# Nanobody contacts with a DUF3795 domain-containing protein

The only tryptophan in the target, a DUF3795 domain-containing protein, sits where a helix gives way to a loop, in a site rich in lysine and arginine. The binder is a nanobody (VHH). Every structure and effect described here is computed, not measured.

Target sequence: MNKKSPIKPILIAYCGMNCAICFGYLRKKNKCPGCRSRKNISKPNSCYKCKIVVCSKRNTNGYKFCFSCGRHCLRLKQLDKRYRTKYNMSMLENLADIKRLGIKKFVKNEIKRWTCKKCGGTICVHKKYCYSCGK

Starting nanobody: QVQLVESGGGLVRTGGSLRLSCAASGSTFYPYRMKWYRQAPGLQREWIATIYLDGSIDYASSVEGRFTGSRENEETVYLYLNNLEPEDTAVYYCEVRLGGPYGRYWGQGTQVTVSS

Predicted structure:
Amino acid sequence: MNKKSPIKPILIAYCGMNCAICFGYLRKKNKCPGCRSRKNISKPNSCYKCKIVVCSKRNTNGYKFCFSCGRHCLRLKQLDKRYRTKYNMSMLENLADIKRLGIKKFVKNEIKRWTCKKCGGTICVHKKYCYSCGK
Amino acid sequence: QVQLVESGGGLVRTGGSLRLSCAASGSTFYPYRMKWYRQAPGLQREWIATIYLDGSIDYASSVEGRFTGSRENEETVYLYLNNLEPEDTAVYYCEVRLGGPYGRYWGQGTQVTVSS
């Protein structure tokens, strides 16, 4: 059975995070609207005030992704390290892939990367199993 | 359970060619990134190539132009070794990064020996 993936370009954050695989987005109640949304209701506190989301340099220059900034700020380095070590996912790796492939191809790859072969559900980055079927 | 099998190694003379293959099976998650490494005796494991899910490939400068990767499908990749030199003698390893939050898996390796 083919399930429609929630992974879309708008849900890929400035920092390279895929918001569509975040527990806050996938949960049934108080769903996070994604980092690019202007609505802050249901965002975790660390996402609500994220220095990347509120970054004036990125906003002023209209950068769609942090790879356009030309440097890796402390917040980006901290996020990347946390996700690499705790969740086996790298913001910096994602940013490099988006720069090399473009957002459309990146999203196609993310759909395959985060789709469970068994049930077609979306895998949550914060769990060690498929969130849909529990495997 | 995940199984990762390299094959195609062997003994060849200088200037010869080989095709190595790597096949991943047994996972409920798609292989999203597959890499080739090699390790000569007494040296650190050296990255050779990364084969991305869309079929694009990055090569180490030490092998670019002589080695060519390809992707048959999501689970199987090849490495074509051309114009082999004795310095290419090594055990060649495949590493797979599965989709989802799972880590890295390595095969047992396949020996390539290039004689003078």

Numbering is sequential along each chain and follows no antibody scheme. Each step is compared with the reference, the best design so far.

## CDR2 and the CDR1 aromatics

Step 1. The S56→A variant's engagement with the target likely fades. In CDR2, S56 hydrogen-bonds to target R100, which alanine, lacking the hydroxyl, only grazes. Backbone hydrogen bonds from CDR3 to target R113 and N88 also disappear, so the cost may extend beyond the missing hydroxyl. Serine stays.

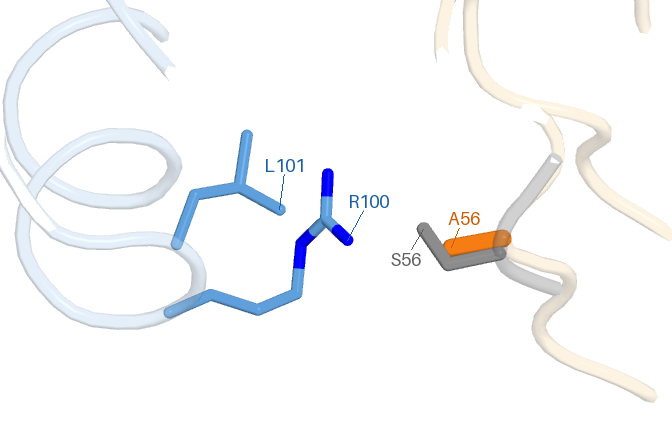
S56→A beside target R100 and L101, with the old side chain gray, the new one orange and target residues blue. Here and below, any dashes link polar atoms that lie close in one sampled model; the text counts only contacts that most of the models share.

Step 2. For Y32→W + Y52→W + L53→I, the predicted call is worse. In CDR1, W32 lies against target R113 as the tyrosine did. In CDR2, W52 reaches target D97 as well as R100, and I53 keeps leucine's contacts with target N109 and K112. Binder R33 loses its salt bridge to target D97, a possible cost that cannot be assigned to any single change. The set is dropped.

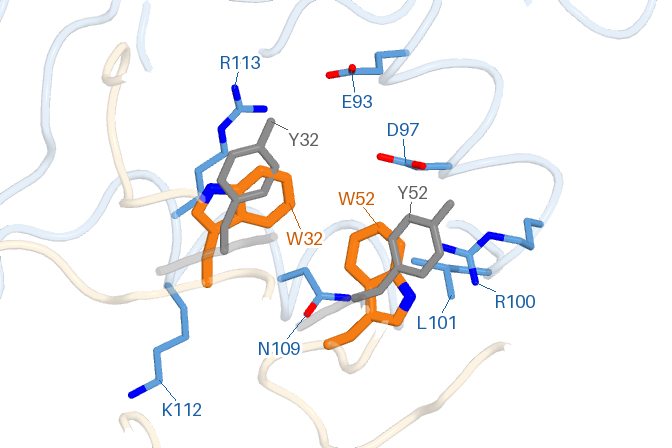
Y52→W and Y32→W with target residues including D97, R100 and R113.

Step 3. Under F29→Y + Y32→W + D54→E, predicted affinity goes up. In CDR1, Y29 still rests on target I123 and adds a hydrogen bond to the target backbone at K135, while W32 meets target E93 as well as R113. In CDR2, D54 only skims the surface, whereas the longer E54 forms a salt bridge with target R100, lies against L101 and hydrogen-bonds to N109. Extra reach may explain the gain, though no change is isolated. All three enter the reference.

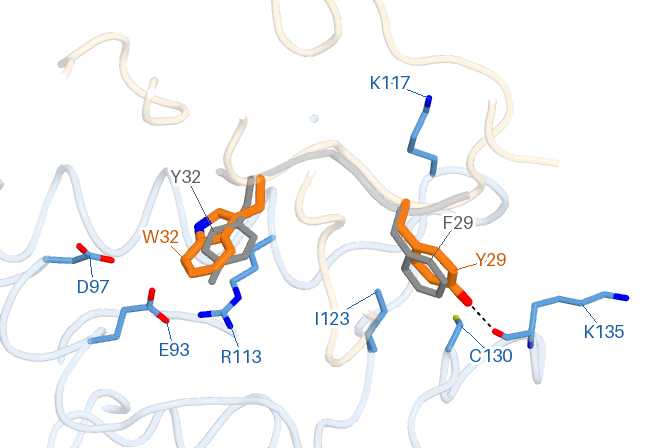
Y32→W and F29→Y with target residues including E93, R113, I123 and K135.

## CDR3 beside target N88

Step 4. The sequence containing P101→L is predicted to bind more loosely. Binder P101 leans on target K128 and makes a backbone hydrogen bond to target N88, while leucine merely brushes N88. Hydrogen bonds from binder Y102 to target N88 and binder S56 to target R100 also go, though the backbone of binder L53 gains one to target N109. Proline's rigid ring may help shape this loop, and it stays.

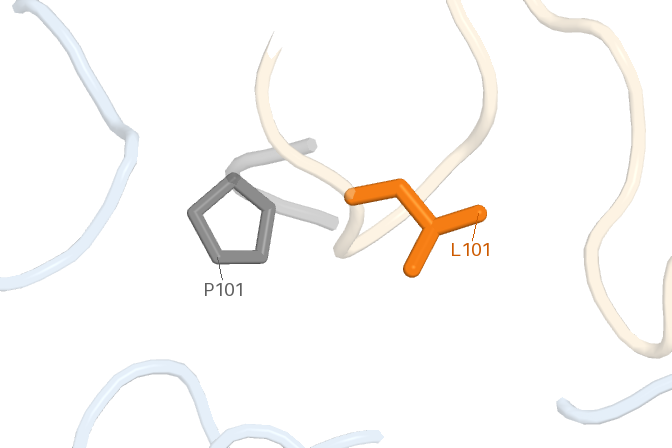
P101→L, with the old binder laid onto the new pose and no target residue close enough to draw.

## Side-chain packing in CDR1 and CDR2

Step 5. Assuming the binder acquires Y52→W + L53→I, the complex is expected to be more stable. W52 settles against target L101 and N109, where tyrosine touched R100. I53 keeps its packing and adds a backbone hydrogen bond to target N109. Binder E54 picks up target K108, although binder S56 loses its bond to target R100. Both changes are carried forward. They also belong to the losing set in step 2, which suggests that their value depends on having Y29, E54 or both in the binder.

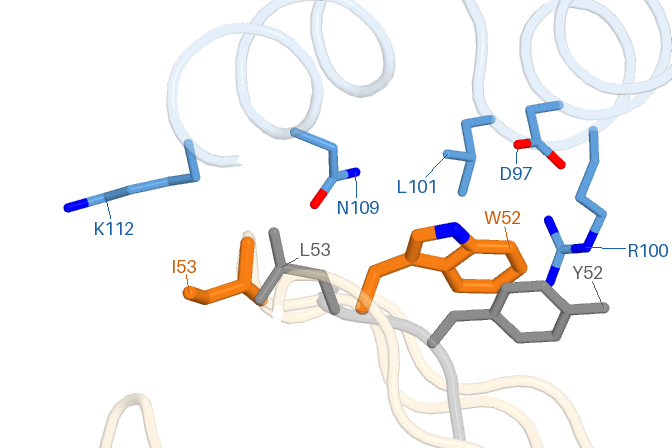
Y52→W and L53→I with target D97, R100, L101, N109 and K112.

Step 6. With Y29→F + W32→F + I57→T, engagement is predicted to fade sharply. F29 leaves target I123 and only grazes K117. F32 still meets target R113, and CDR2 position 57 has no lasting contact in either form. Binder Y30 lets go of target K112 and T115, and binder I53 loses its bond to target N109. The smaller rings may seat CDR1 poorly, but an indirect effect of T57 is also possible. The reference stands.

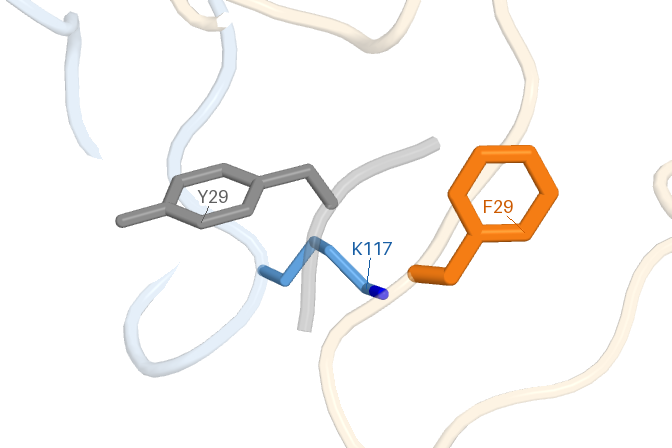
Y29→F near target K117, with the old binder laid onto the new pose.

## Backbone contacts across the CDRs

Step 7. For E54→D + P101→H, the predicted call is far worse. E54 lies along target K105, K108 and N109, with a backbone hydrogen bond to N109, but the shorter aspartate keeps only K105. H101 retains the bond to target N88 and trades K128 for Y87 and V125, also hydrogen-bonding to the target backbone at V125 and K127. These new contacts evidently do not compensate, and either change could be responsible. Neither is kept.

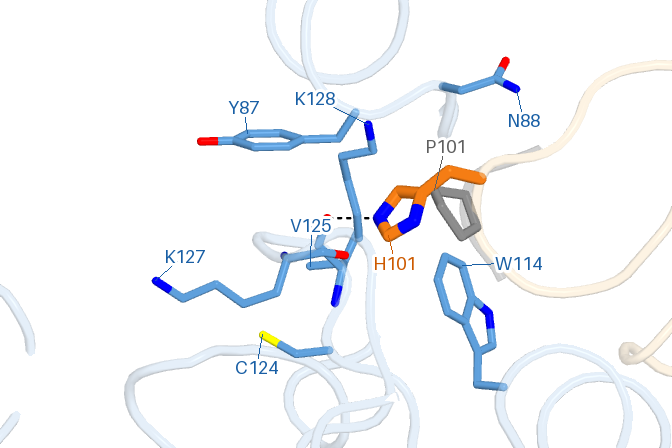
P101→H with target residues including Y87, N88, V125, K127 and K128.

Step 8. Under S27→L + T28→I + P101→R, predicted affinity goes down steeply. In the reference, the backbones of CDR1 residues S27 and T28 hydrogen-bond to target K117, and binder P101 touches target N88 and K128. The variant cannot be placed reliably, so its contacts offer no explanation. Repulsion between the new arginine and target K128 is only a guess. The changes are dropped.

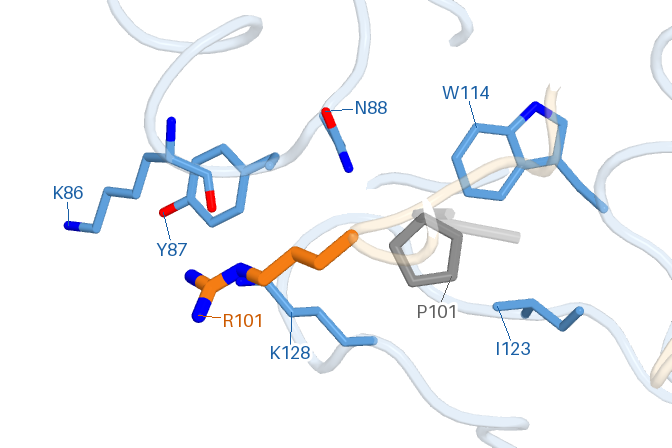
P101→R, with the variant laid onto the earlier design's pose near target residues including K86, N88 and K128.

## CDR2 along the target helices

Step 9. The sequence containing E54→N is predicted to bind more loosely. Asparagine keeps the contacts with target N109 and hydrogen-bonds to the backbone of K105, but no longer reaches K108. Binder I53 also loses its backbone bond to target N109. Glutamate's length and negative charge plausibly suit this lysine-rich patch better, and it stays.

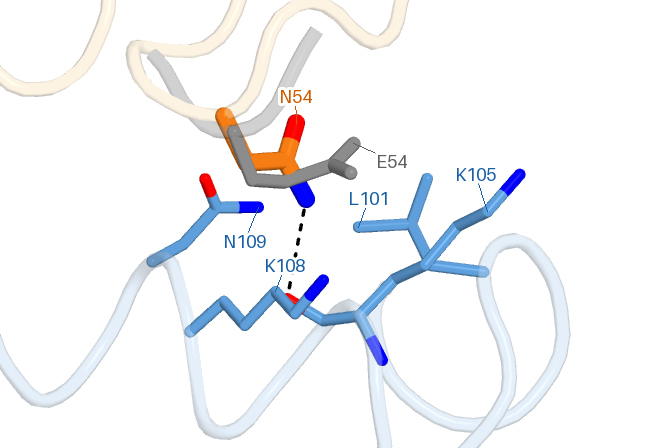
E54→N with target L101, K105, K108 and N109.

Step 10. Assuming the binder acquires D58→V, the modelled complex is more stable. D58 both touches target R100 and forms a salt bridge with it, while valine keeps only the packing. The contacts do not explain the gain, although an exposed salt bridge often repays little of the cost of shedding water. V58 joins the reference.

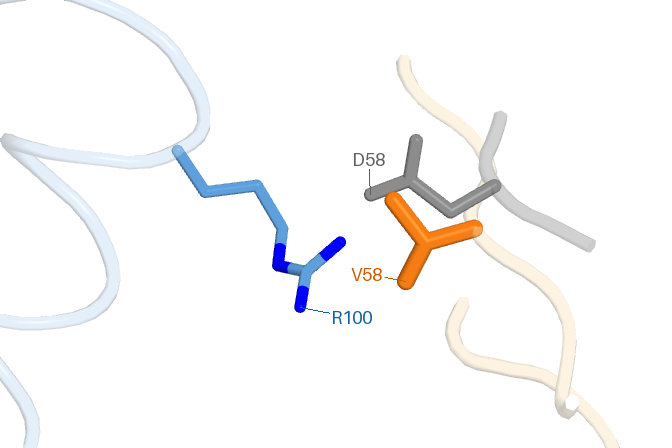
D58→V beside target R100.

## CDR1 and the target's C-terminal loop

Step 11. The S27→T variant's engagement likely remains steady. In the current reference, S27 makes only glancing contact with target K117, and threonine does the same. Its extra methyl group appears to have nothing to press against. Serine stays.

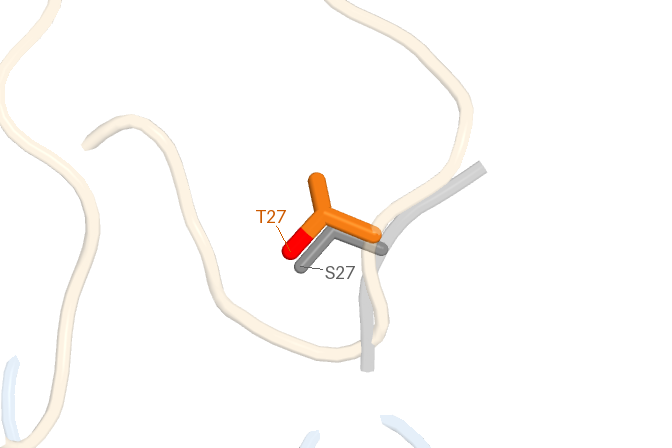
S27→T, with no target residue close enough to draw.

Step 12. For Y29→V, the predicted call is no difference. Valine keeps the hydrophobic contact with target I123 but cannot make tyrosine's hydrogen bond to K135. Elsewhere, binder R33 and W52 gain polar contacts with target D97. CDR3 loses hydrogen bonds to target N88 and R113, but binder R97 no longer crowds the like-charged R113. These shifts may cancel out. Y29 remains.

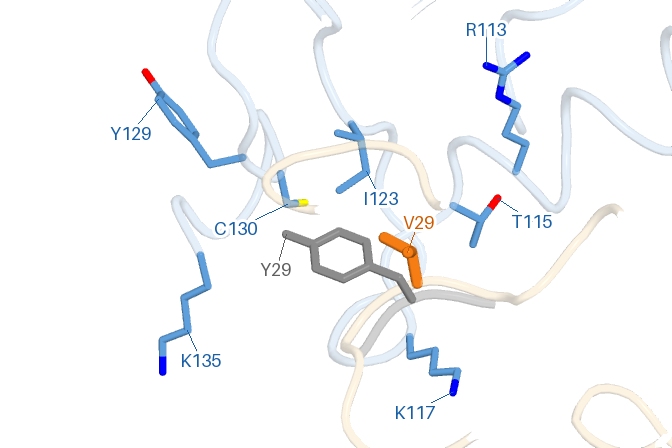
Y29→V with target residues including K117, I123 and K135.

Step 13. Under Y29→K + Y30→R + R104→I, predicted affinity falls a long way. Y29 had engaged target I123 and K135, and Y30 had lain across target K112, T115 and K117. Neither replacement holds a contact, and the nanobody sits in a different pose. In CDR3, position 104 goes from brushing target E93 to brushing D97 and R100. Exchanging rings for positive charges beside target lysines is a plausible cause, though it is not tested alone. The reference stands.

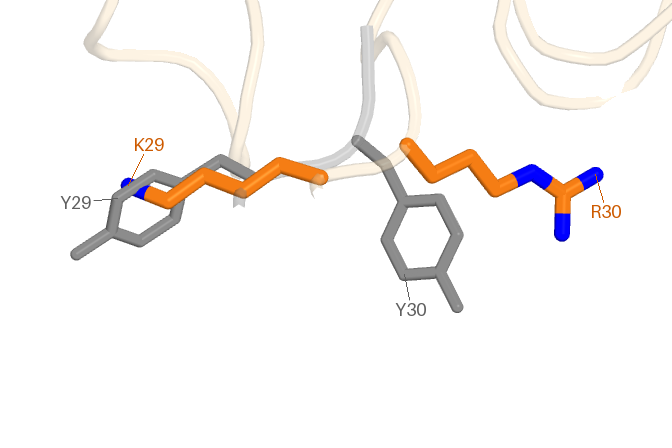
Y29→K and Y30→R, with the old binder laid onto the new pose and no target residue close enough to draw.

## CDR2 and CDR3 around target K112 and R113

Step 14. The sequence containing I53→H + S56→I + G99→D is predicted to bind much more loosely. In the reference, I53 rests on target N109 and K112, S56 skims target L101 and K105, and CDR3's G99 grazes target R113. No dependable pose emerges for the variant, so the cause is unresolved. Lost hydrophobic packing or the loss of glycine's backbone freedom could contribute. None of the changes is kept.

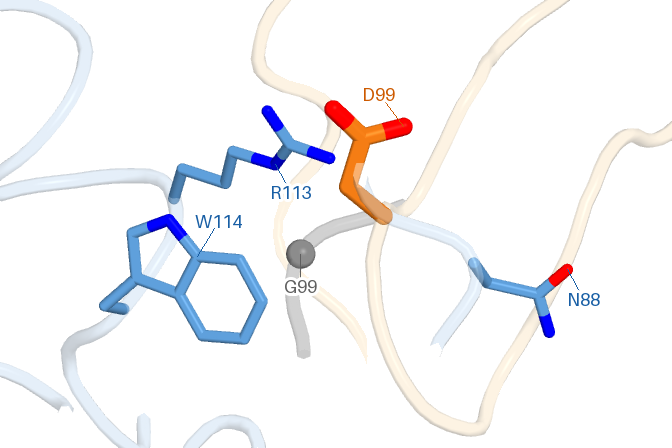
G99→D, with the variant laid onto the earlier design's pose near target N88, R113 and W114.

Step 15. Assuming the binder acquires I53→V + R97→S, the complex is expected to be about as stable as before. Valine preserves the packing against target N109 and K112. In CDR3, serine gives up arginine's salt bridge to target E93 and its hydrogen bond to the N88 backbone, but also removes a positive charge near target R113. That relief, along with a new salt bridge from binder R33 to target D97, may balance the losses. The reference is unchanged.

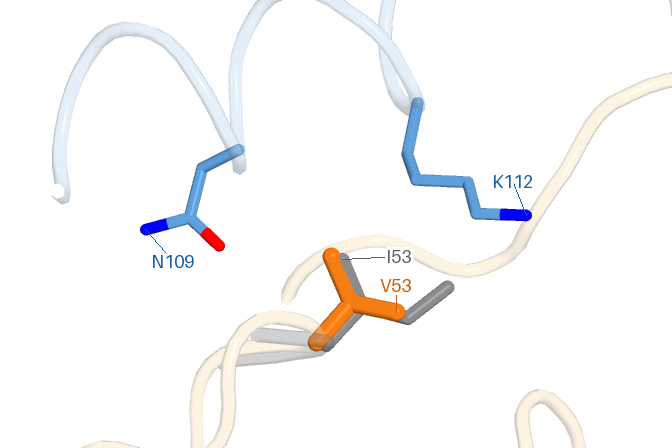
I53→V with target N109 and K112.

## The whole interface

The best design is the reference from step 10, carrying F29→Y + Y32→W + Y52→W + L53→I + D54→E + D58→V. It is predicted to bind far better than the starting nanobody, and its interface is modelled with confidence.

Final nanobody: QVQLVESGGGLVRTGGSLRLSCAASGSTYYPWRMKWYRQAPGLQREWIATIWIEGSIVYASSVEGRFTGSRENEETVYLYLNNLEPEDTAVYYCEVRLGGPYGRYWGQGTQVTVSS

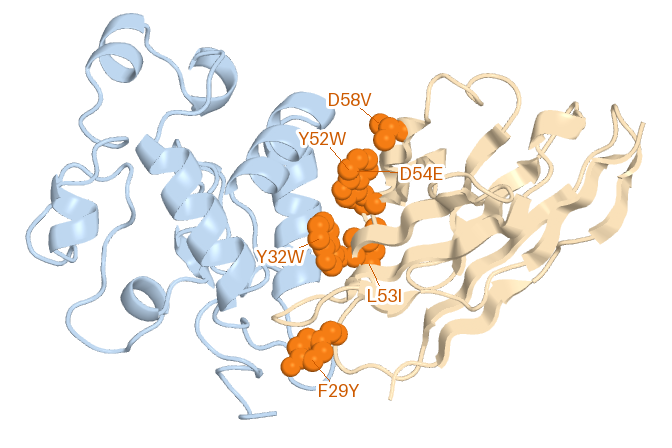
The whole final complex, with the target pale blue, the binder pale orange and side chains that differ from the start as orange spheres.

In CDR1, the predictions favor a side chain at position 29 that covers target I123, with tyrosine and valine serving about equally. They also favor Y30 across target K112, T115 and K117, and W32 against target R113, though neither is tested alone.

In CDR2, they favor W52 against the target helices and a branched hydrophobic residue at 53, a pairing that helps once Y29 and E54 are present. Glutamate is preferred at 54, facing target K105, K108 and N109, and valine over aspartate at 58, beside target R100.

In CDR3, proline is favored at 101, since every variant replacing it fares worse. The backbones of binder T28, G100 and P101 hydrogen-bond to target K117, R113 and N88, respectively. Salt bridges join binder R33 to target E93, and framework E74 and E75 to target K112 and K117, while binder R97 appears replaceable.

The predictions argue against shortening binder E54 and, in the starting design, against alanine at 56. With less certainty, because the changes come in groups, they also disfavor positive charges at 29 and 30 and phenylalanine at both 29 and 32.